# Shaping a nanobody against glutaredoxin 2

The target is glutaredoxin 2 from Exiguobacterium, a member of a family of small redox proteins. The site spans a helical face bearing hydrophobic and acidic side chains, along with neighboring strands and loops. The binder is a nanobody (VHH). All structures and binding effects here are computed, and confirming them would take experiments.

Target sequence: MMPSKEHTTLTLYSRPGCTLCEEAAFLLDFVLDEFPDWTFEEVNIEEDAALSLRFLYEIPVVMHQSEIWSYGKFETETIRNRLLEKS

Starting nanobody: QVQLQESGGGLVQAGGSLTLSCAVSGLTFSDYTHGWFRQAPGKEREFVAAISADEGGLYYTDSVKGRFTISRDNAKNTVFLQMNSLKPEDTAVYYCAAHRGLSFYPRPGGEKRFYWGQGTQVTVSS

In silico complex, binder last:
């Protein structure tokens, strides 16, 4: 039985012009190359006032189903270890 | 079709310097983010440095900041890594990479996200 797409989709909270966020998206693609069943969606927090209030000083934020896996400087090993735990 | 060829690796003493080069063909070089990763024996491949397509984004892993400088020459389809103040822990096979990401855009299915070179060995002796 294959997991649902939402079960294997991460959310990267970001905004245009955020250098750390651009780095995070690049590195997240690198990590997910090792996990072909997983993908991510990038969400621009500037398009939603509630998201901006919640995440403005924390982006980039990597989230899985309401659980924050990472915030601020992206660390590949942190995300890789979380993915290994879910595999 | 896509080829990335690293050169410039070798044996160097701690505190020394090396310049790595990566010649890229088979893609539109200026559309890609280019970078360097490295892999030491028994470890996972780790990120070192990247330079975005518009050259506004320069990204470095913390352990190389202030010592390594990435650059690109779009006219020669070449990306460079200047490595100064080398340490034994920098010893690894260094891989050139090319990546085309589209911010806030769904990734097309089946499209290759990373292209990799064959690697060049850098050995830093104490």
């Amino acid at each position: 039985m294959m997991p649902s797409k939402e079960h294997t989709t991460l959310t990267l909270y970001s905004r245009p012009g955020c250098t750390l966020c651009e780095e995070a998206a690049f590195l997240l693609d690198f990590v997910l190359d090792e996990f072909p069943d997983w993908t991510f969606e990038e969400v621009n927090i500037e398009e939603d006032a509630a998201l901006s209030l919640r995440f403005l000083y924390e982006i980039p934020v990597v989230m899985h189903q309401s659980e924050i896996w990472s915030y601020g400087k992206f660390e590949t090993e942190t995300i890789r270890n979380r993915l290994l735990e879910k595999s | 079709q896509v080829q990335l060829q690293e050169s410039g690796g070798g044996l160097v003493q701690a505190g020394g310097s090396l310049t790595l080069s990566c010649a890229v063909s088979g893609l539109t070089f200026s559309d890609y983010t280019h970078g360097w990763f490295r892999q030491a024996p028994g470890k996972e491949r780790e990120f070192v440095a990247a330079i975005s397509a518009d050259e506004g984004g320069l990204y470095y892993t913390d352990s190389v900041k202030g010592r390594f400088t990435i650059s690109r020459d779009n006219a020669k389809n070449t990306v460079f890594l200047q490595m100064n103040s080398l340490k034994p822990e920098d010893t690894a096979v260094y891989y050139c990479a090319a990546h085309r990401g589209l911010s806030f855009y769904p990734r097309p299915g089946g499209e290759k996200r990373f292209y990799w070179g064959q690697g060049t060995q850098v050995t830093v002796s104490s």

Residues are numbered sequentially along each chain, without an antibody numbering scheme. At the start, the nanobody's framework covers target Phe26, Leu27 and Phe30. Its second binding loop, CDR2, lies by target Glu22, while the third, CDR3, reaches target Asp29 and Glu42. Each trial modifies the template, meaning the best design so far, and is compared with it.

## The helical face around target Phe26 and Asp29

R113H+F114L, in CDR3, is predicted to be tolerated, with about the same affinity, so the template stays as it is. His113 gives up the arginine's salt bridge to target Asp29. Leu114 also loses Asp29 but still meets target Phe26 and Phe30. New contacts, including a hydrogen bond from binder Thr33 to target Glu22, may offset the losses.

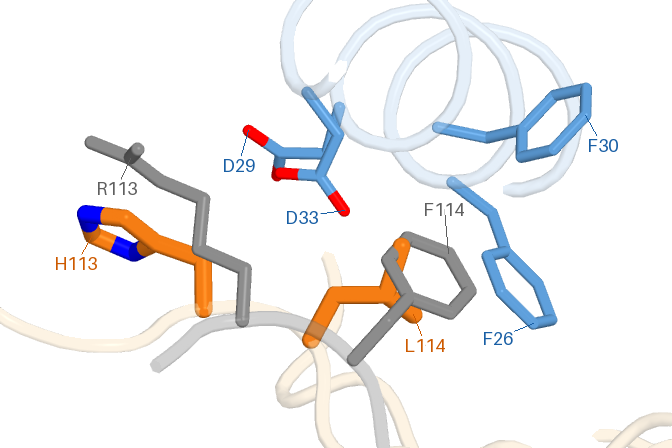
R113H+F114L beside target Phe26, Asp29, Phe30 and Asp33, with old side chains gray, new ones orange and target residues blue. Here and below, any dashes link polar atoms that lie close in one sampled model; a bond that most other predictions lack is treated as absent in the text.

With T33R+A50W, in CDR1 and CDR2, predicted affinity decreases sharply. Both original side chains are small and rest against target Phe26. Trp50 keeps that contact, while Arg33 only grazes the ring. There may be too little room for bulky replacements, though neither change can be blamed alone.

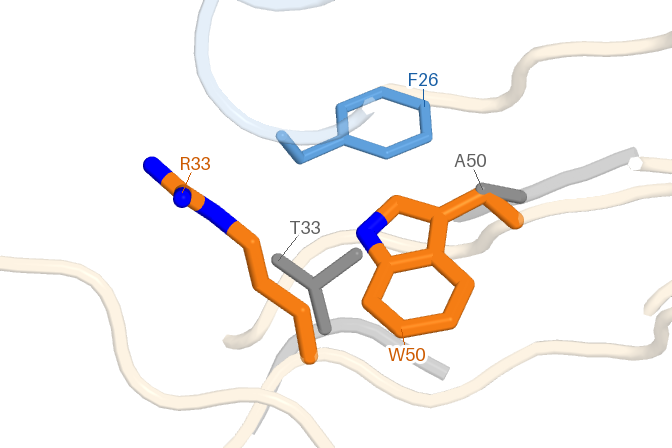
T33R+A50W around target Phe26.

R107Y+F114I is computed to be unfavorable. Ile114 retains the phenylalanine's partners, but Tyr107, also in CDR3, loses the arginine's salt bridge to target Asp29 and its contact with target Phe40. The backbone hydrogen bond between binder Phe104 and target Glu42 disappears too. Arg107 may help position the loop, although this pair does not isolate it.

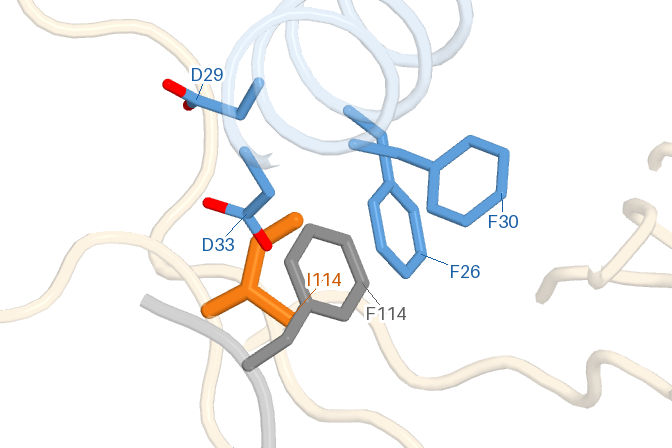
F114I with target Phe26, Asp29, Phe30 and Asp33.

## CDR3 on the strands, CDR2 on the helix

F104I is predicted to diminish binding. In CDR3, Phe104 nestles against target Ser14, Arg15, Pro16, Glu42, Val43 and Asn44, with a backbone hydrogen bond to Glu42. Isoleucine merely brushes Glu42. Both side chains are hydrophobic, so the flat shape of the ring probably matters.

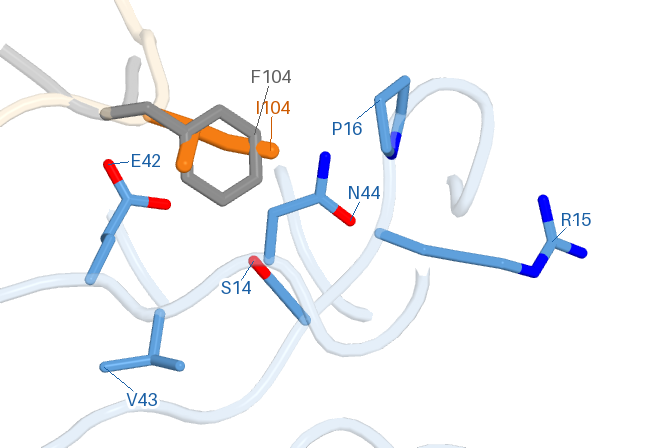
F104I at target Ser14 to Pro16 and Glu42 to Asn44.

A50L is expected to hurt considerably. Alanine touches only target Phe26, whereas leucine also reaches Glu23 and Leu27. However, the nanobody shifts, and its Tyr59 loses contact with target Thr19 and a hydrogen bond to target Glu22. The added bulk seems to displace interactions worth more than those it creates.

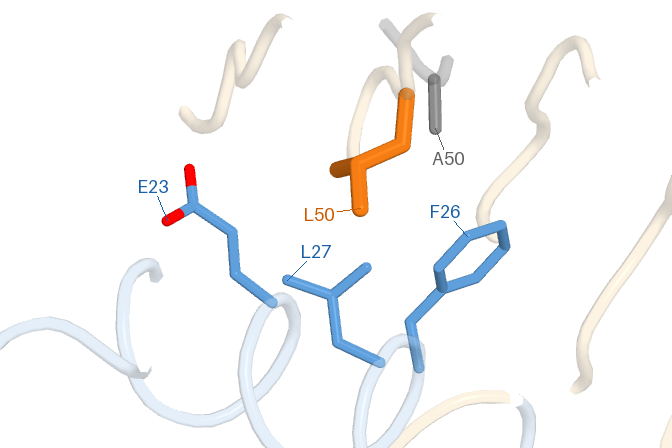
A50L beside target Glu23, Phe26 and Leu27.

F104L+R107N is predicted to be severely damaging. It removes both the ring lying against the target's strands and the charge that binder Arg107 offers to target Asp29. No reliable bound arrangement emerges, so the new residues' contacts are unknown.

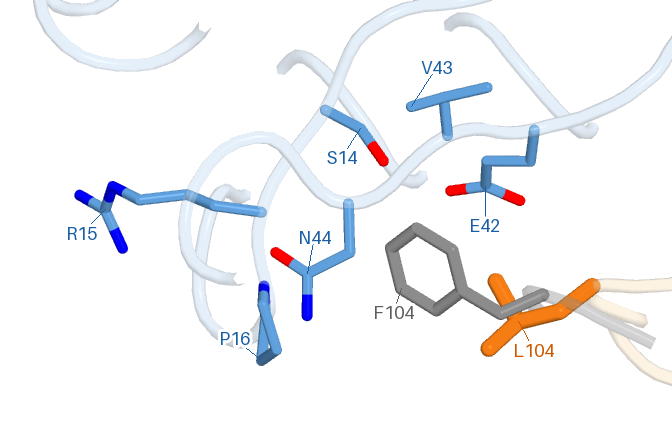
F104L with target Ser14 to Pro16 and Glu42 to Asn44.

Predicted affinity also decreases steeply with Y59I+R107K. In the template, Tyr59 of CDR2 lies across target Thr19, Glu22 and Glu23, while Arg107 pairs with target Asp29. Lysine preserves the positive charge, yet the nanobody cannot be placed with confidence.

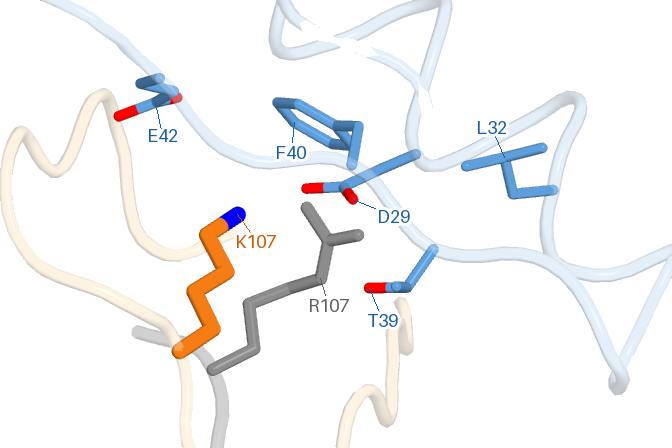
R107K among target Asp29, Leu32, Thr39, Phe40 and Glu42.

Y59I alone is computed to be unfavorable. Isoleucine keeps only target Glu23, losing Thr19 and the hydrogen bond to Glu22, which its nonpolar side chain cannot make. The penalty is smaller than in the previous trial, suggesting that lysine is an imperfect substitute for binder Arg107, at least alongside Ile59.

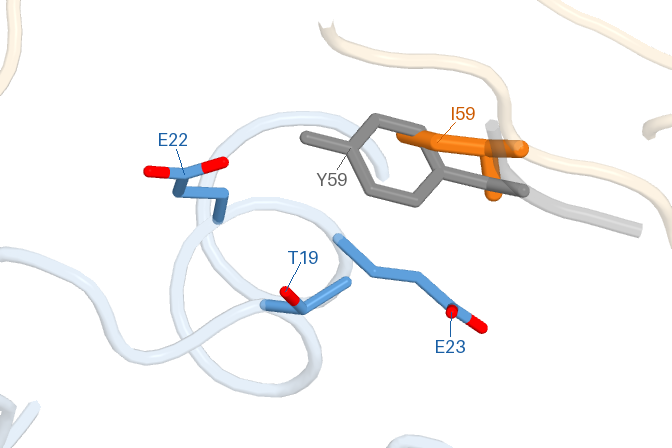
Y59I beside target Thr19, Glu22 and Glu23.

## Along the CDR3 loop

S103T+F104H is predicted to diminish binding greatly. Thr103 loses the serine's faint contact with target Glu42, and His104 leaves the phenylalanine's patch, only skimming target Phe40. Binder Arg107 also loses its salt bridge. A smaller, more polar ring may fail to hold the loop in place, though the threonine could contribute.

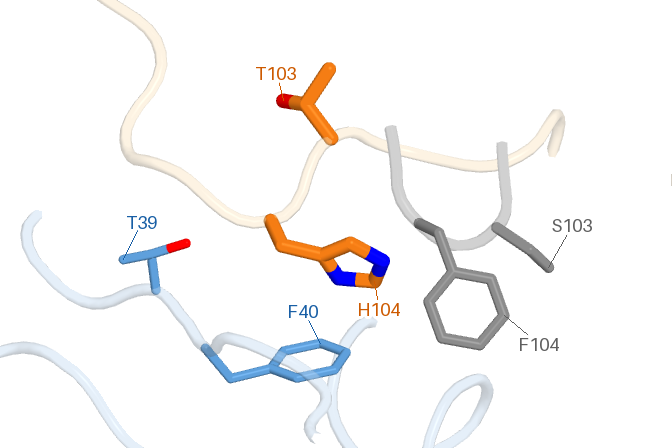
S103T+F104H near target Thr39 and Phe40, with the old binder laid onto the new pose.

S103D+R113E is expected to hurt badly. No dependable pose is found, so the explanation rests on chemistry. Binder Ser103 sits near target Glu42 and binder Arg113 pairs with target Asp29, so both new acids would probably face repulsion.

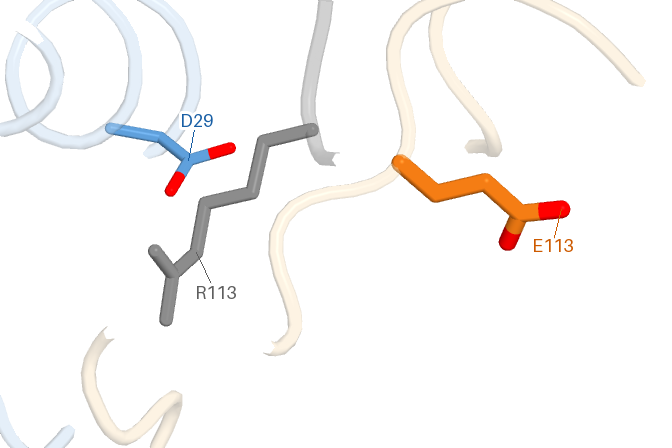
R113E beside target Asp29.

A50D+F114Y is computed to be highly unfavorable. Both original residues contact target Phe26, and the variant's placement is uncertain. Burying a charge at binder position 50 or a hydroxyl at 114 against this hydrophobic surface could be costly, but the trial cannot separate the two.

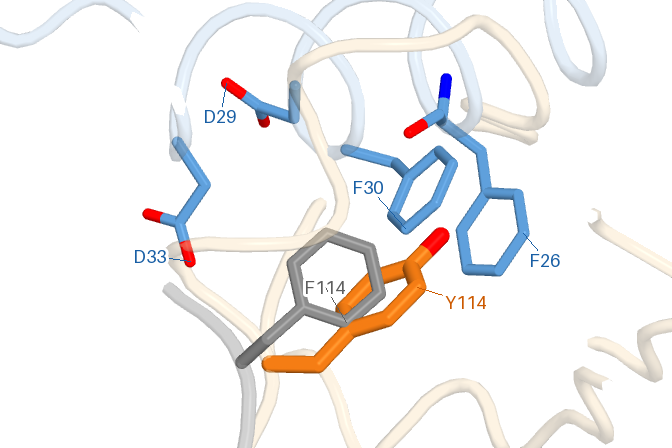
F114Y with target Phe26, Asp29, Phe30 and Asp33, the variant laid onto the template's pose.

With F104W, predicted affinity decreases. Tryptophan preserves the backbone hydrogen bond to target Glu42 and still meets Arg15, Pro16 and Asn44, but no longer fits closely against Ser14, Glu42 or Val43. The larger ring system appears to be only a partial match.

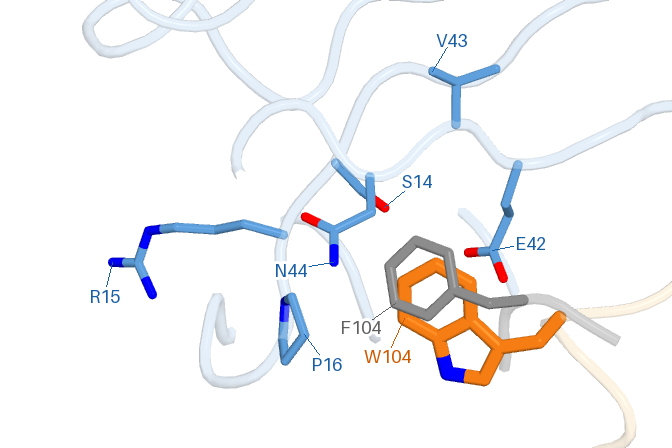
F104W at target Ser14 to Pro16 and Glu42 to Asn44.

S103F+F104Y is predicted to be very damaging. Phe103 takes over the contacts that Phe104 had, including the backbone hydrogen bond, leaving Tyr104 at the fringe of target Glu42. The pose shifts as well. Filling the same patch from the adjacent position may strain the loop.

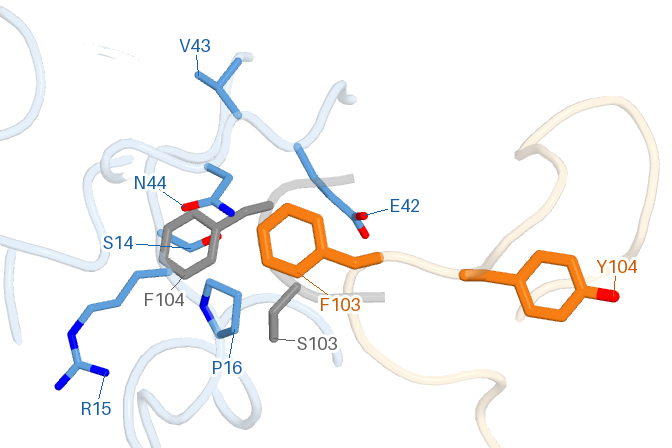
S103F+F104Y at target Ser14 to Pro16 and Glu42 to Asn44, with the old binder laid onto the new pose.

F104L by itself is expected to hurt substantially. Leucine makes no lasting contact with the target, and binder Arg113 sits less snugly against target Asp29. Together with the isoleucine result, this suggests that an aliphatic side chain cannot replace the phenyl ring. The template is still the starting design.

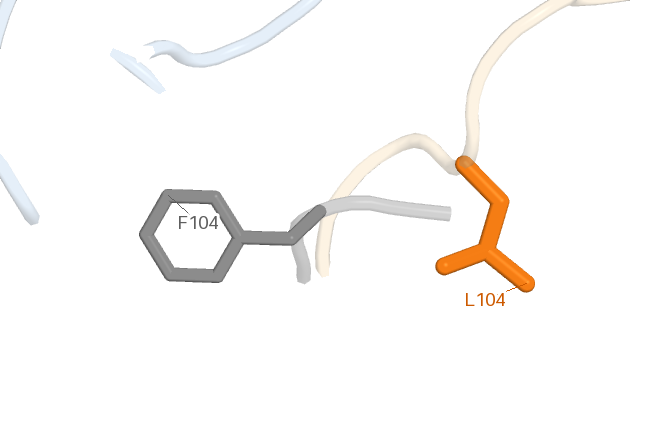
F104L with the old binder laid onto the new pose and no target residue close enough to draw.

## Around target Glu22, Glu42 and Asp33

E55D+Y59H, in CDR2, is predicted to be advantageous and becomes the template. His59 keeps the tyrosine's contacts with target Thr19, Glu22 and Glu23, though here without the hydrogen bond. Asp55 comes near the like-charged target Glu22, whereas Glu55 had no stable partner. These local contacts do not explain the gain. It may come from new hydrogen bonds involving the backbone, between binder Arg107 and target Thr39 and between binder Gly110 and target Pro36.

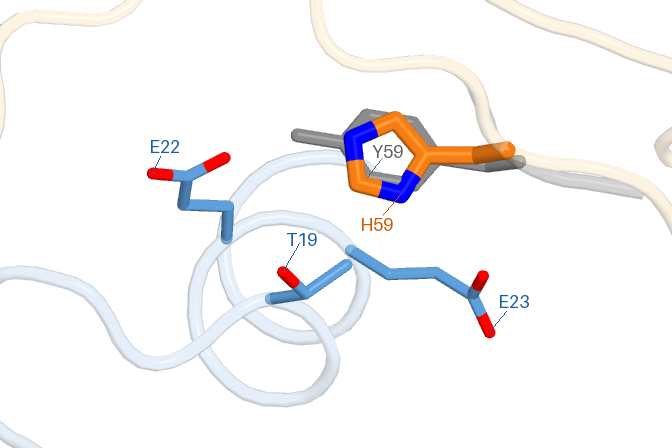
Y59H beside target Thr19, Glu22 and Glu23.

S103R is predicted to boost binding and is carried forward. Serine hardly reaches target Glu42, but arginine forms a salt bridge with it, hydrogen-bonds to target Ser14 and lies against target Glu22 and Ala25. A long, positive side chain seems well suited to this acidic spot, even though binder Gly110 loses its bond to target Pro36.

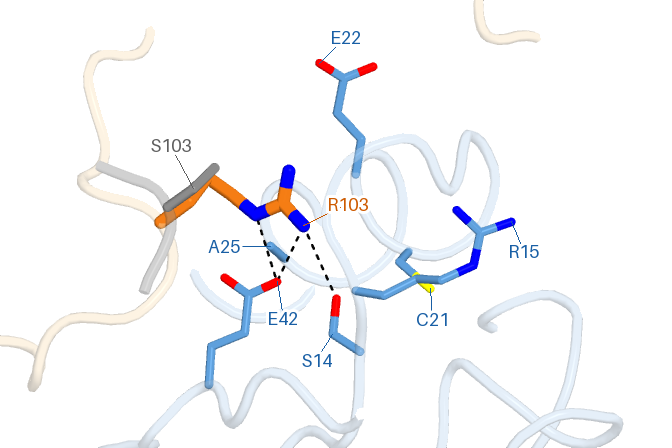
S103R among target Ser14, Glu22, Ala25 and Glu42.

With G57N+R113H, predicted affinity increases, and both changes join the template. In CDR2, Asn57 hydrogen-bonds to target Glu22, where glycine made no consistent contact, while binder Ser52 loses its own bond to that residue. His113 still touches target Asp29 but trades the salt bridge for hydrogen bonds to target Asp33. Binder Lys112 engages Asp33 too, and Gly110 regains its bond to target Pro36. This wider polar network may explain the gain, which cannot be assigned to either change alone.

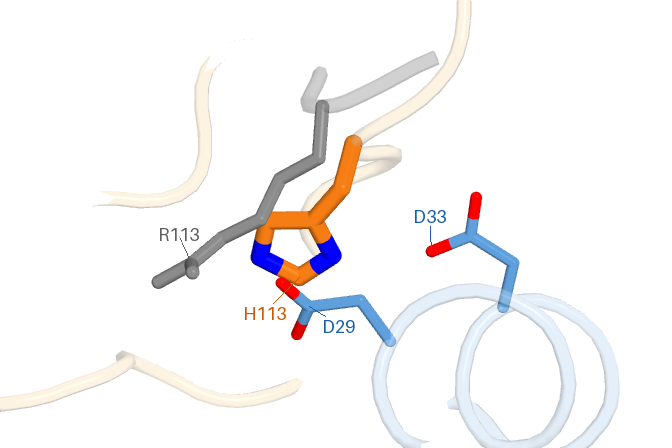
R113H beside target Asp29 and Asp33.

F114P is computed to be strongly unfavorable. Binder Phe114 covers target Phe26, Asp29 and Phe30, and with proline no trustworthy pose appears. Proline removes the aromatic surface and restricts the backbone, either of which could unsettle this end of CDR3.

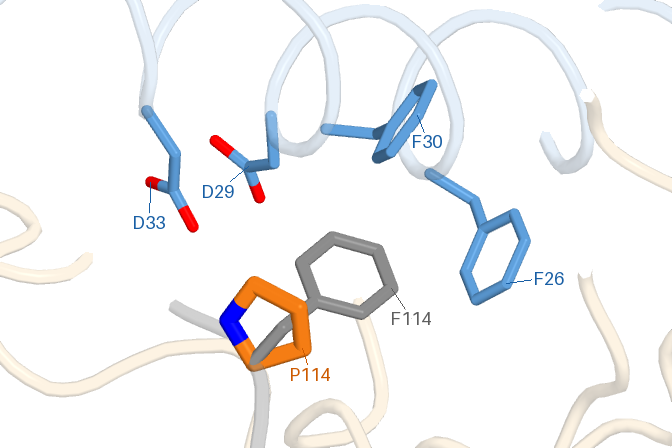
F114P with target Phe26, Asp29, Phe30 and Asp33, the variant laid onto the template's pose.

R103N is predicted to diminish binding, so arginine stays. The shorter, neutral asparagine scarcely reaches target Glu42, losing the salt bridge, the hydrogen bond to target Ser14 and the contact with target Glu22. Binder Gly110 and Lys112 also let go of their partners. This supports the idea that position 103 benefits from reach and positive charge.

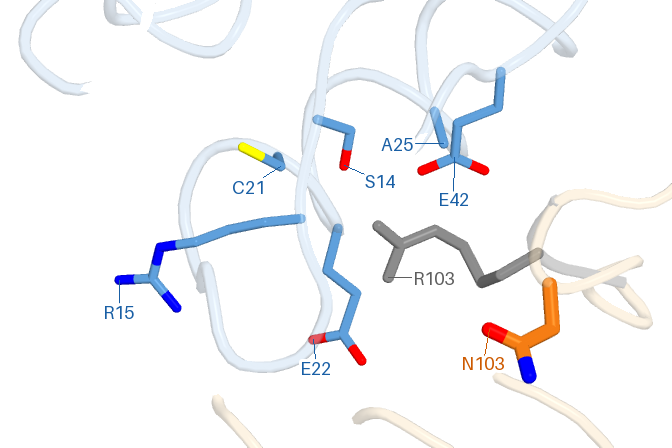
R103N among target Ser14, Glu22, Ala25 and Glu42.

## The whole interface

The best design carries E55D+G57N+Y59H+S103R+R113H. Its predicted binding is far better than that of the starting nanobody, and its interface is modelled with confidence.

Final nanobody: QVQLQESGGGLVQAGGSLTLSCAVSGLTFSDYTHGWFRQAPGKEREFVAAISADDGNLHYTDSVKGRFTISRDNAKNTVFLQMNSLKPEDTAVYYCAAHRGLRFYPRPGGEKHFYWGQGTQVTVSS

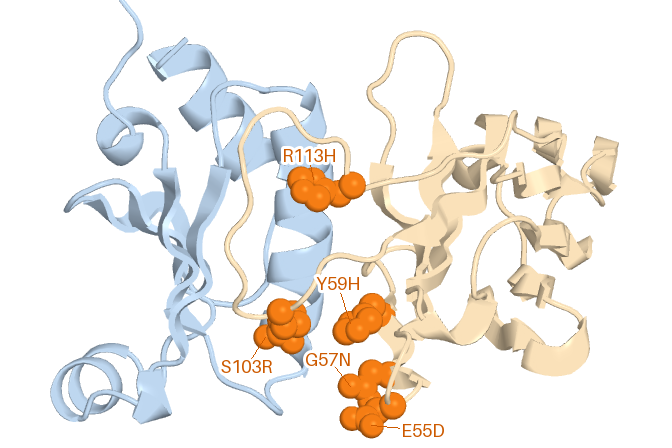
The final complex, with the target pale blue, the binder pale orange and side chains that differ from the start as orange spheres.

The predictions favor a hydrophobic center with a polar rim. In the center, binder Phe37, Phe47, Phe114 and Trp116 cover the patch formed by target Phe26, Leu27 and Phe30. Position 50 does best as a small alanine, and 114 suits a sizable hydrophobic residue, with leucine tolerated in one pairing. On the target's strands, binder Phe104 is preferred over every replacement tried.

Around the rim, the predictions favor arginines at binder positions 103 and 107, paired with target Glu42 and Asp29. They also favor a polar ring at 59 and, as a pair, the hydrogen-bonding Asn57 and His113, facing target Glu22 and Asp33. They argue against bulk or charge at 50, an aliphatic residue at 59 or 104, moving the phenylalanine from 104 to 103, proline at 114, and acids placed together at 103 and 113.